# Designing an antibody against an MbtH-like domain-containing protein from *Streptomyces*

Target sequence (its residues carry no prefix below): MKCSARLTNSFAGEWELYVVTDGTSLDWPEHSFERTAPVPTLQERADALALLGYSVADEVAWEWQEIPSGVMDRVELLASVNVQPMGGAA

Starting antibody, heavy chain (H:) then light chain (L:), each numbered sequentially: VH: QVQLVQSGGGLVQPGGSLRVSCAASGFTFSDYAMDWVRQAPGKGFEWVGRSLSKKYGYTTEYAASVRGRFTISRHTSEDLLYLELNTVKTEDTAVYFCARGGQGQRVIRTVGNLLAIWGQGTMVTVSS VL: DIQMTQSPSSVSASVGDRVIITCRASQGIINLVAWYQQKPGRAPRLLIYDAKFLQSGVPSRFSGRGSGTEFTLTINSLQPEDFATYYCQQSLLWLITFGGGTKVEIK

Every structure and every effect described here was computed, the effects from the modelled interface, and none was measured by experiment.

## Round 1: L:I30Y, L:Y49S and L:L92W

It would seem that L:I30Y, L:Y49S and L:L92W together left predicted affinity for the target far lower, so the starting design stayed in place. L:I30, in CDR-L1, had packed against target R6. L:L92 in CDR-L3 sat loosely near Y18 and L78, and framework L:Y49 loosely near T24. The model could not place the variant reliably, so its new contacts are unknown. Tyrosine may have brought too much bulk or polarity to position 30, but no single swap can be blamed.

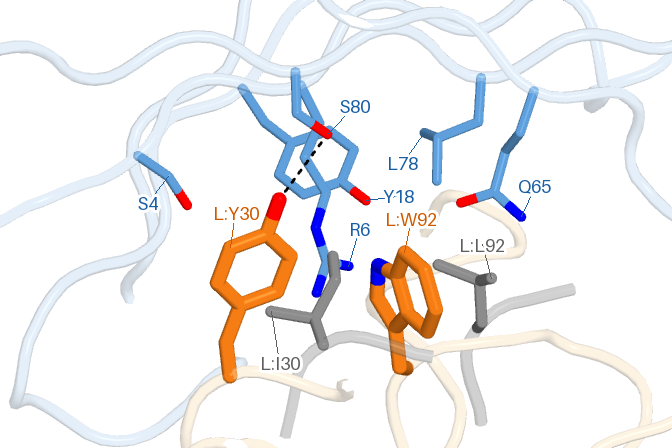
Close-up of L:I30Y and L:L92W near target R6, Y18, Q65 and L78, with the old side chains in gray, the new ones in orange and the target's residues in blue. The close-ups each come from a single predicted structure, whose polar contacts are dashed; some don't hold up in repeat predictions, and the text doesn't count them.

## Round 2: L:L32Y

In silico, the L:L32Y variant's affinity declined far below that of the best design so far, which was kept. L:L32 sits in CDR-L1 and had packed on target W28. With tyrosine there, the model gave no trustworthy placement. The swap was made alone, so the predicted loss belongs to it. A likely reason is that the larger side chain, with its polar hydroxyl, suited the spot beside W28 less well than compact, greasy leucine.

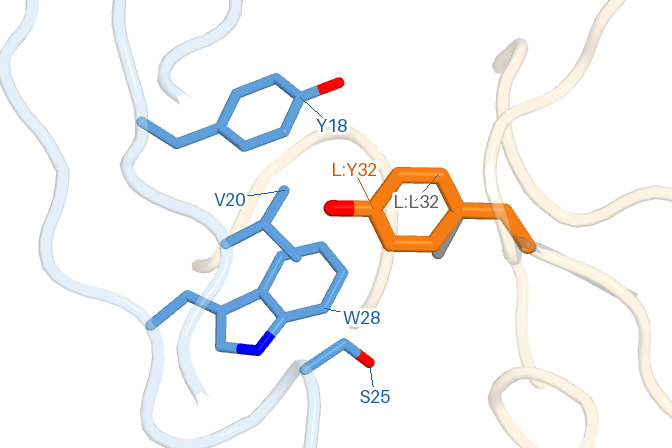
Close-up of L:L32Y, laid onto the earlier design's pose, near target Y18, V20, S25 and W28.

## Round 3: L:L32K, L:Y49L and L:L92R

With L:L32K, L:Y49L and L:L92R in place, the best design so far was predicted to be by far the better binder of the target, and it was retained. Two of the swaps put positive charges where leucines had been: one against W28, the other loosely near Y18 and L78. Charge in such greasy surroundings probably carried a cost. The third changed a framework residue that only brushed T24. The variant's pose was too uncertain to show what replaced the old contacts or to divide the blame.

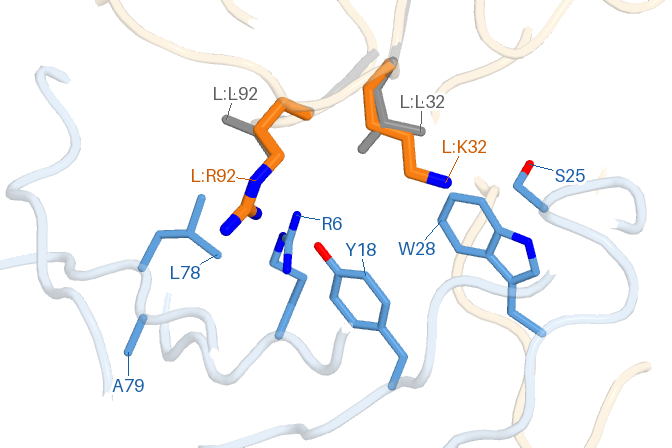
Close-up of L:L92R and L:L32K, laid onto the earlier design's pose, near target R6, Y18, W28 and L78.

## Round 4: H:Y56N, H:G112K and L:I30Q

It would seem that H:Y56N, H:G112K and L:I30Q together left predicted affinity far lower, and the best design so far did not change. H:Y56, in CDR-H2, had packed on target F11, while L:I30 packed on R6. H:G112, in CDR-H3, came only loosely near S25. Asparagine has no aromatic ring to set against F11, which may be part of the loss. The model offered no dependable pose, and the three effects cannot be separated.

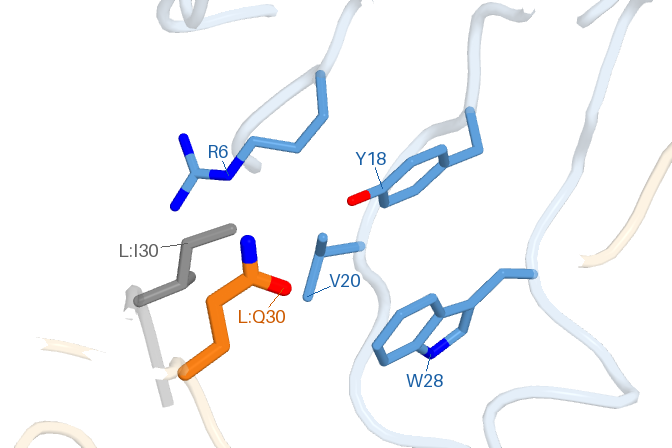
Close-up of L:I30Q near target R6, Y18, V20 and W28.

## Round 5: H:I108T

In silico, the H:I108T variant's affinity was about on par with the best design so far, which was therefore kept. H:I108, in CDR-H3, had packed on target E30; threonine made no lasting contact. Nearby, H:T110 lost its packing on S10 and F11, while L:W94 gained packing on F11. A greasy side chain against a charged glutamate probably contributed little, which would explain why losing it cost so little.

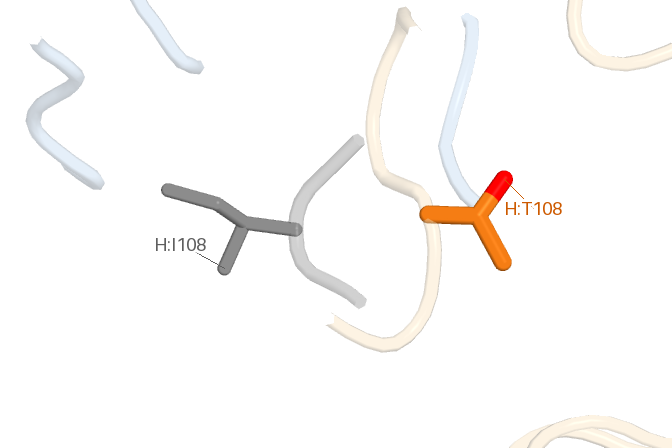
Close-up of H:I108T, with the old binder laid onto the new pose and no target residue close enough to be drawn.

## Round 6: H:R109M, L:Q27T and L:F53N

With H:R109M, L:Q27T and L:F53N in place, the best design so far was predicted to be the better binder of the target, and it stayed. H:R109, in CDR-H3, had formed a salt bridge with target E30 and hydrogen-bonded to the backbone of S25. Methionine is uncharged and cannot form that salt bridge, a plausible source of the loss. L:F53 in CDR-L2 had packed on G23, and L:Q27 in CDR-L1 lay loosely near Q65 and P68. The variant's own contacts could not be read with confidence, so the shares remain open.

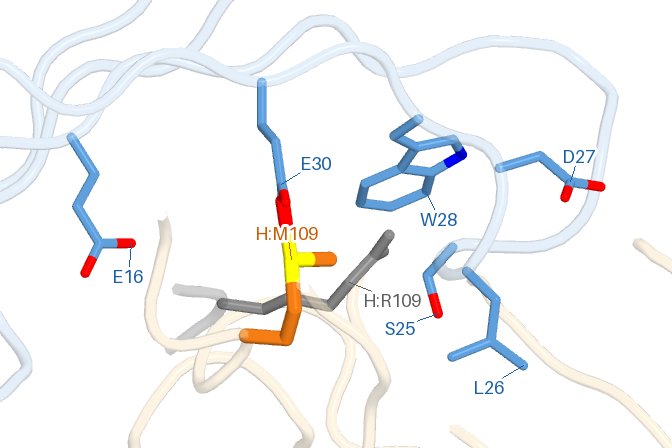
Close-up of H:R109M near target S25, L26, W28 and E30.

## Round 7: H:L52W, H:T110A and L:L92Y

It would seem that H:L52W, H:T110A and L:L92Y together left predicted affinity higher, and this variant became the best design so far. In CDR-H2, H:L52 had packed on target F11; tryptophan reached both F11 and A12. In CDR-L3, L:Y92 hydrogen-bonded to R6 and packed on L78, where leucine had made only loose contact.

There were costs. H:A110 gave up threonine's packing on S10 and F11, and H:V111 lost Y18 and W28. Elsewhere, H:Y56 gained a hydrogen bond to E16 and L:W94 packed on S69. The larger aromatic side chains probably helped, though the swaps were never tested apart.

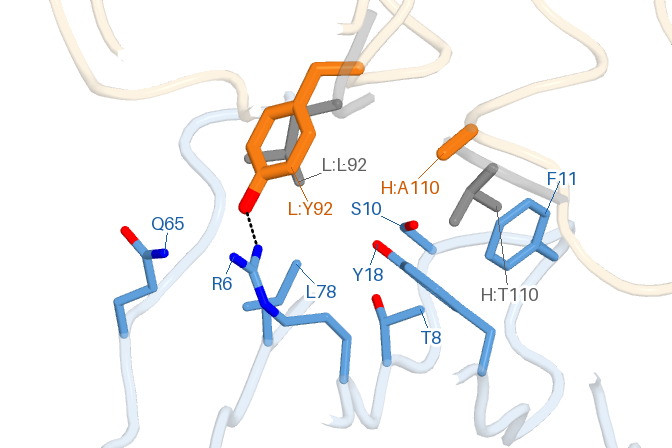
Close-up of H:T110A and L:L92Y near target R6, S10, F11, Y18 and L78.

## Round 8: H:V111H, L:D50L and L:Y92M

In silico, the H:V111H, L:D50L, L:Y92M variant's affinity declined far below that of the best design so far, which was kept. L:D50, in CDR-L2, had hydrogen-bonded to target T24 and S25, including the backbone of S25. L:Y92 had bonded to R6 and packed on L78, and H:V111 had packed on S25 and L26. Leucine and methionine cannot replace the side-chain hydrogen bonds at positions 50 and 92, a probable part of the loss. The model did not settle on a clear pose, leaving histidine's effect unknown.

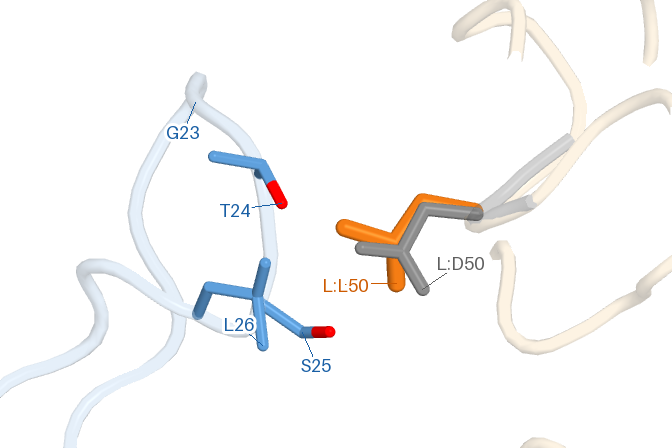
Close-up of L:D50L, laid onto the earlier design's pose, near target G23, T24, S25 and L26.

## Round 9: L:L32K

With L:L32K in place, the best design so far was predicted to be the better binder of the target, and it was carried on. This lysine had appeared before alongside other swaps; here it stood alone, so the loss is its own. Leucine had packed on target W28. Lysine's position could not be modelled confidently, but its charge was probably less welcome beside W28 than a greasy side chain.

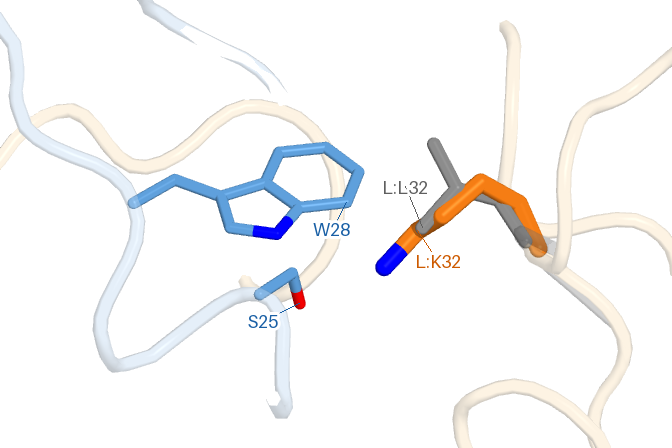
Close-up of L:L32K near target S25 and W28.

## Round 10: H:G112P

It would seem that H:G112P left predicted affinity higher, and the variant became the best design so far. Glycine at this CDR-H3 position had made no lasting contact; proline packed on target F11. H:K55 also gained a salt bridge with E14, and H:R109 packed on E30, while L:W94 lost its hydrogen bond to the backbone of S10. The swap was made alone, so the gain is its own, probably because proline offered F11 a greasy surface that glycine lacked.

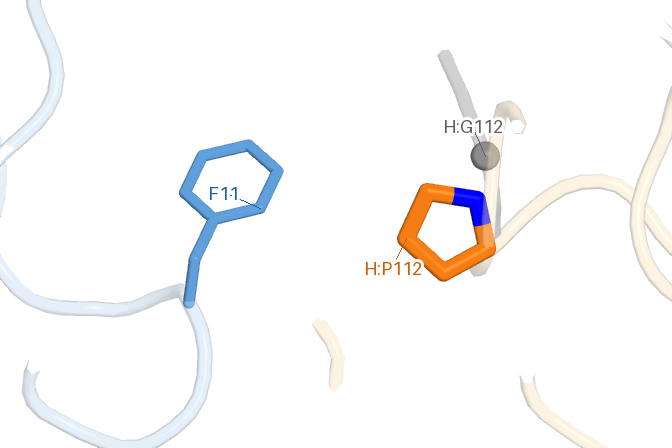
Close-up of H:G112P near target F11.

## Round 11: H:K55Y, L:I30E and L:W94D

In silico, the H:K55Y, L:I30E, L:W94D variant's affinity declined far below that of the best design so far, which remained. H:K55 had paired with target E14, and L:I30 had packed on R6, V20 and W28. L:W94 had packed on S10, S69, V71 and E76, with a hydrogen bond to E76. Aspartate would bring negative charge towards that glutamate, a likely penalty. No reliable pose emerged, and the blame cannot be divided.

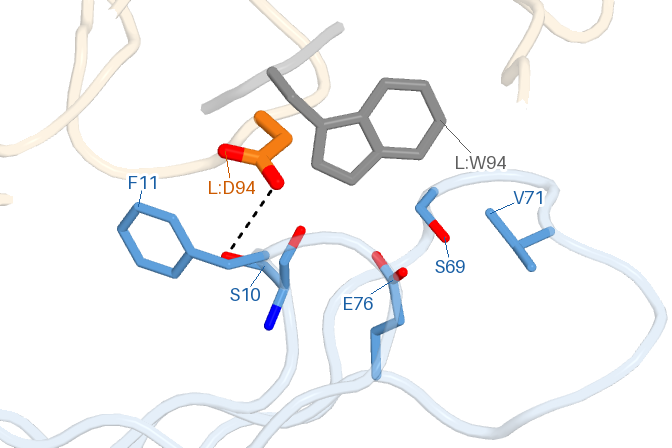
Close-up of L:W94D near target S10, F11, S69, V71 and E76.

## Round 12: L:L32P

With L:L32P in place, the best design so far was predicted to be by far the better binder of the target, so it was kept. Proline held no steady contact, and leucine's packing on target W28 was gone. The whole pose shifted: L:I30 left V20 and W28 for L78, L:Y92 gained P68, and H:V111 lost L26. Losing leucine's greasy contact probably unsettled this side of the interface.

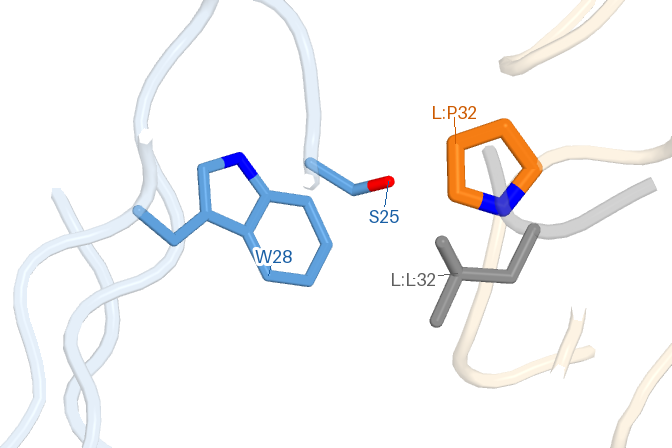
Close-up of L:L32P near target S25 and W28.

## Round 13: H:Y56Q, H:R106N and L:N31D

It would seem that H:Y56Q, H:R106N and L:N31D together left predicted affinity far lower, and the best design so far held its place. H:Y56 had packed on target F11, A12 and E14 and hydrogen-bonded to E16; glutamine kept only A12. The salt bridge from H:K55 to E14 also vanished. The other two residues had made only loose contacts. Losing the aromatic ring at position 56 is the likeliest reason, though the swaps were not separated.

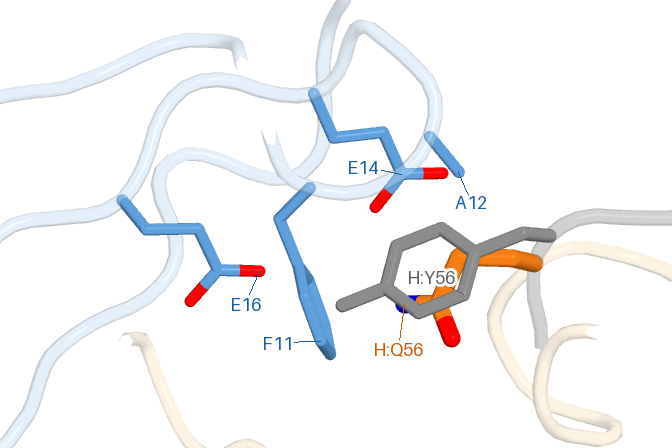
Close-up of H:Y56Q near target F11, A12, E14 and E16.

## Round 14: H:T59L, H:N113L and L:W94P

In silico, the H:T59L, H:N113L, L:W94P variant's affinity improved greatly over the best design so far, and it took over that role. H:L59 in CDR-H2 packed on target A12, and H:L113 in CDR-H3 packed on F11, where their predecessors had offered little. L:P94 packed on S10 and F11, giving up tryptophan's contacts with S69, V71 and E76.

Framework residues joined in: H:E61 packed on G70, H:Y62 formed a backbone-to-backbone hydrogen bond with G70, and H:R67 hydrogen-bonded to the backbone of S69. The H:K55 salt bridge and H:P112's packing on F11 were lost. Added greasy contact around F11 and A12 probably helped, but no swap can claim the gain alone.

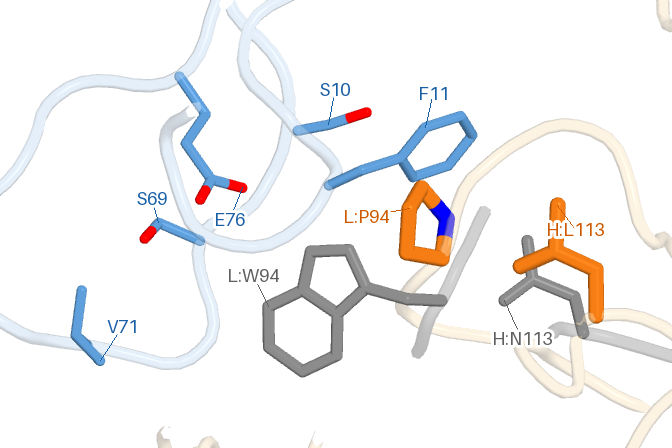
Close-up of L:W94P and H:N113L near target S10, F11, S69, V71 and E76.

## Round 15: H:R109I, L:I30F and L:N31L

With H:R109I, L:I30F and L:N31L in place, the best design so far was predicted to be the better binder of the target, and it was retained. H:I109 packed on target F11, Y18 and W28 but lost arginine's salt bridge with E30. L:F30 exchanged W28 for R6, while L:L31 packed on W28. H:R67 gained G70, and H:Y56 lost its hydrogen bond to E16. The extra greasy contacts apparently did not repay the lost polar ones, though the swaps came together.

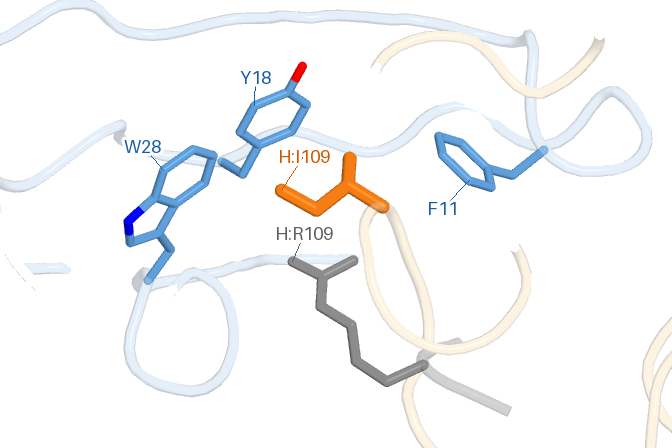
Close-up of H:R109I, with the old binder laid onto the new pose, near target F11, Y18 and W28.

## Round 16: L:D50H

It would seem that L:D50H left predicted affinity far lower, so the best design so far was unchanged. Histidine still packed on target T24 and S25, but aspartate's hydrogen bonds to them disappeared, probably the main cost. H:W52 lost A12, and H:Y56 lost both E14 and its hydrogen bond to E16. New packing by H:R106 on L26 and L:Y92 on R6 did not make up for this. The swap was made alone, so the decline belongs to it.

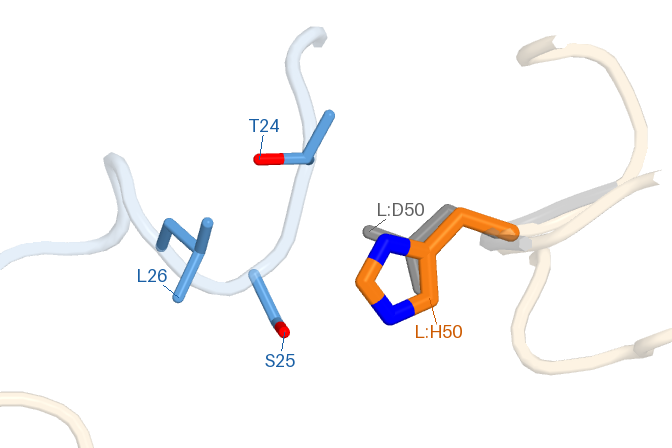
Close-up of L:D50H near target T24, S25 and L26.

## Round 17: H:R109G, L:I30R and L:D50E

In silico, the H:R109G, L:I30R, L:D50E variant's affinity declined far below that of the best design so far, which was kept. Glycine has no side chain to form H:R109's salt bridge with target E30, a probable loss. Arginine put charge where L:I30 had packed on V20 and W28. Glutamate kept aspartate's charge at position 50 but is longer. Without a confident pose, neither the fate of the old hydrogen bonds nor each swap's share can be known.

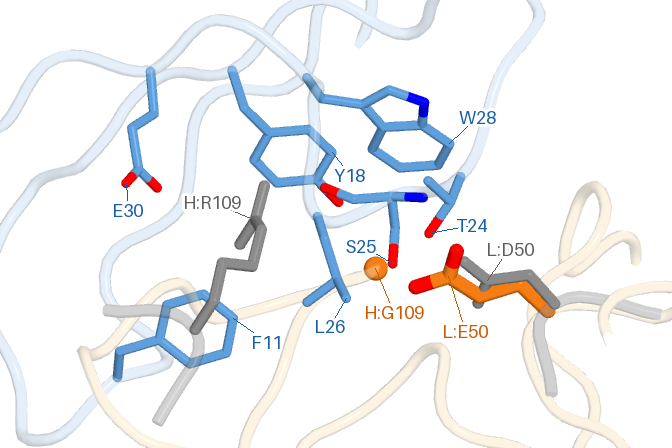
Close-up of H:R109G and L:D50E, laid onto the earlier design's pose, near target T24, S25, W28 and E30.

## The overall best design

The design from round 14 finished as the overall best, with predicted affinity far above that of the starting antibody. It combines H:L52W, H:T59L, H:T110A, H:G112P, H:N113L, L:L92Y and L:W94P.

Final sequence, heavy chain then light chain: VH: QVQLVQSGGGLVQPGGSLRVSCAASGFTFSDYAMDWVRQAPGKGFEWVGRSWSKKYGYLTEYAASVRGRFTISRHTSEDLLYLELNTVKTEDTAVYFCARGGQGQRVIRAVPLLLAIWGQGTMVTVSS VL: DIQMTQSPSSVSASVGDRVIITCRASQGIINLVAWYQQKPGRAPRLLIYDAKFLQSGVPSRFSGRGSGTEFTLTINSLQPEDFATYYCQQSYLPLITFGGGTKVEIK

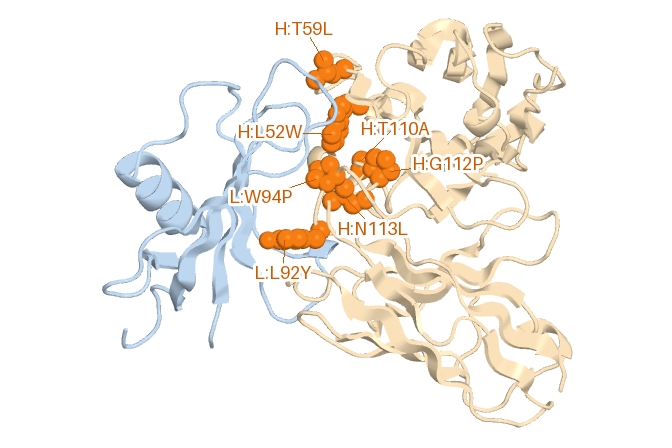
The whole final complex, with the target in pale blue, the binder in pale orange and the side chains that differ from the start as orange spheres.

## What this target wants from a binder

The predictions favor a greasy, partly aromatic heavy-chain surface around target F11 and A12. H:W52, H:Y56, H:L59 and H:L113 supply it in the final model. Keep H:Y56 aromatic: both polar replacements came with large predicted losses, though always alongside other swaps. Proline at H:112 helped when tested alone, even though its contact with F11 was later lost.

On the light chain, keep leucine at L:32 against W28. Tyrosine, lysine and proline each did worse there on their own. L:I30 also looks best left compact and greasy, although its replacements were only tested in combination.

Polar partners matter at defined points. L:D50 is favored for its hydrogen bonds to T24 and S25; histidine alone was much worse, and leucine and glutamate fared badly in combinations. H:R109 is best kept to pair with E30, with the caution that its replacements were never isolated. Tyrosine at L:92 can reach R6 and L78, and proline at L:94 suits S10 and F11, but both arrived in successful groups. Avoid a negative charge at L:94, near E76.

H:I108 seems more open to change, since threonine there made little predicted difference. The framework contacts of H:E61, H:Y62 and H:R67 around S69 and G70 are worth preserving, though none was tested directly.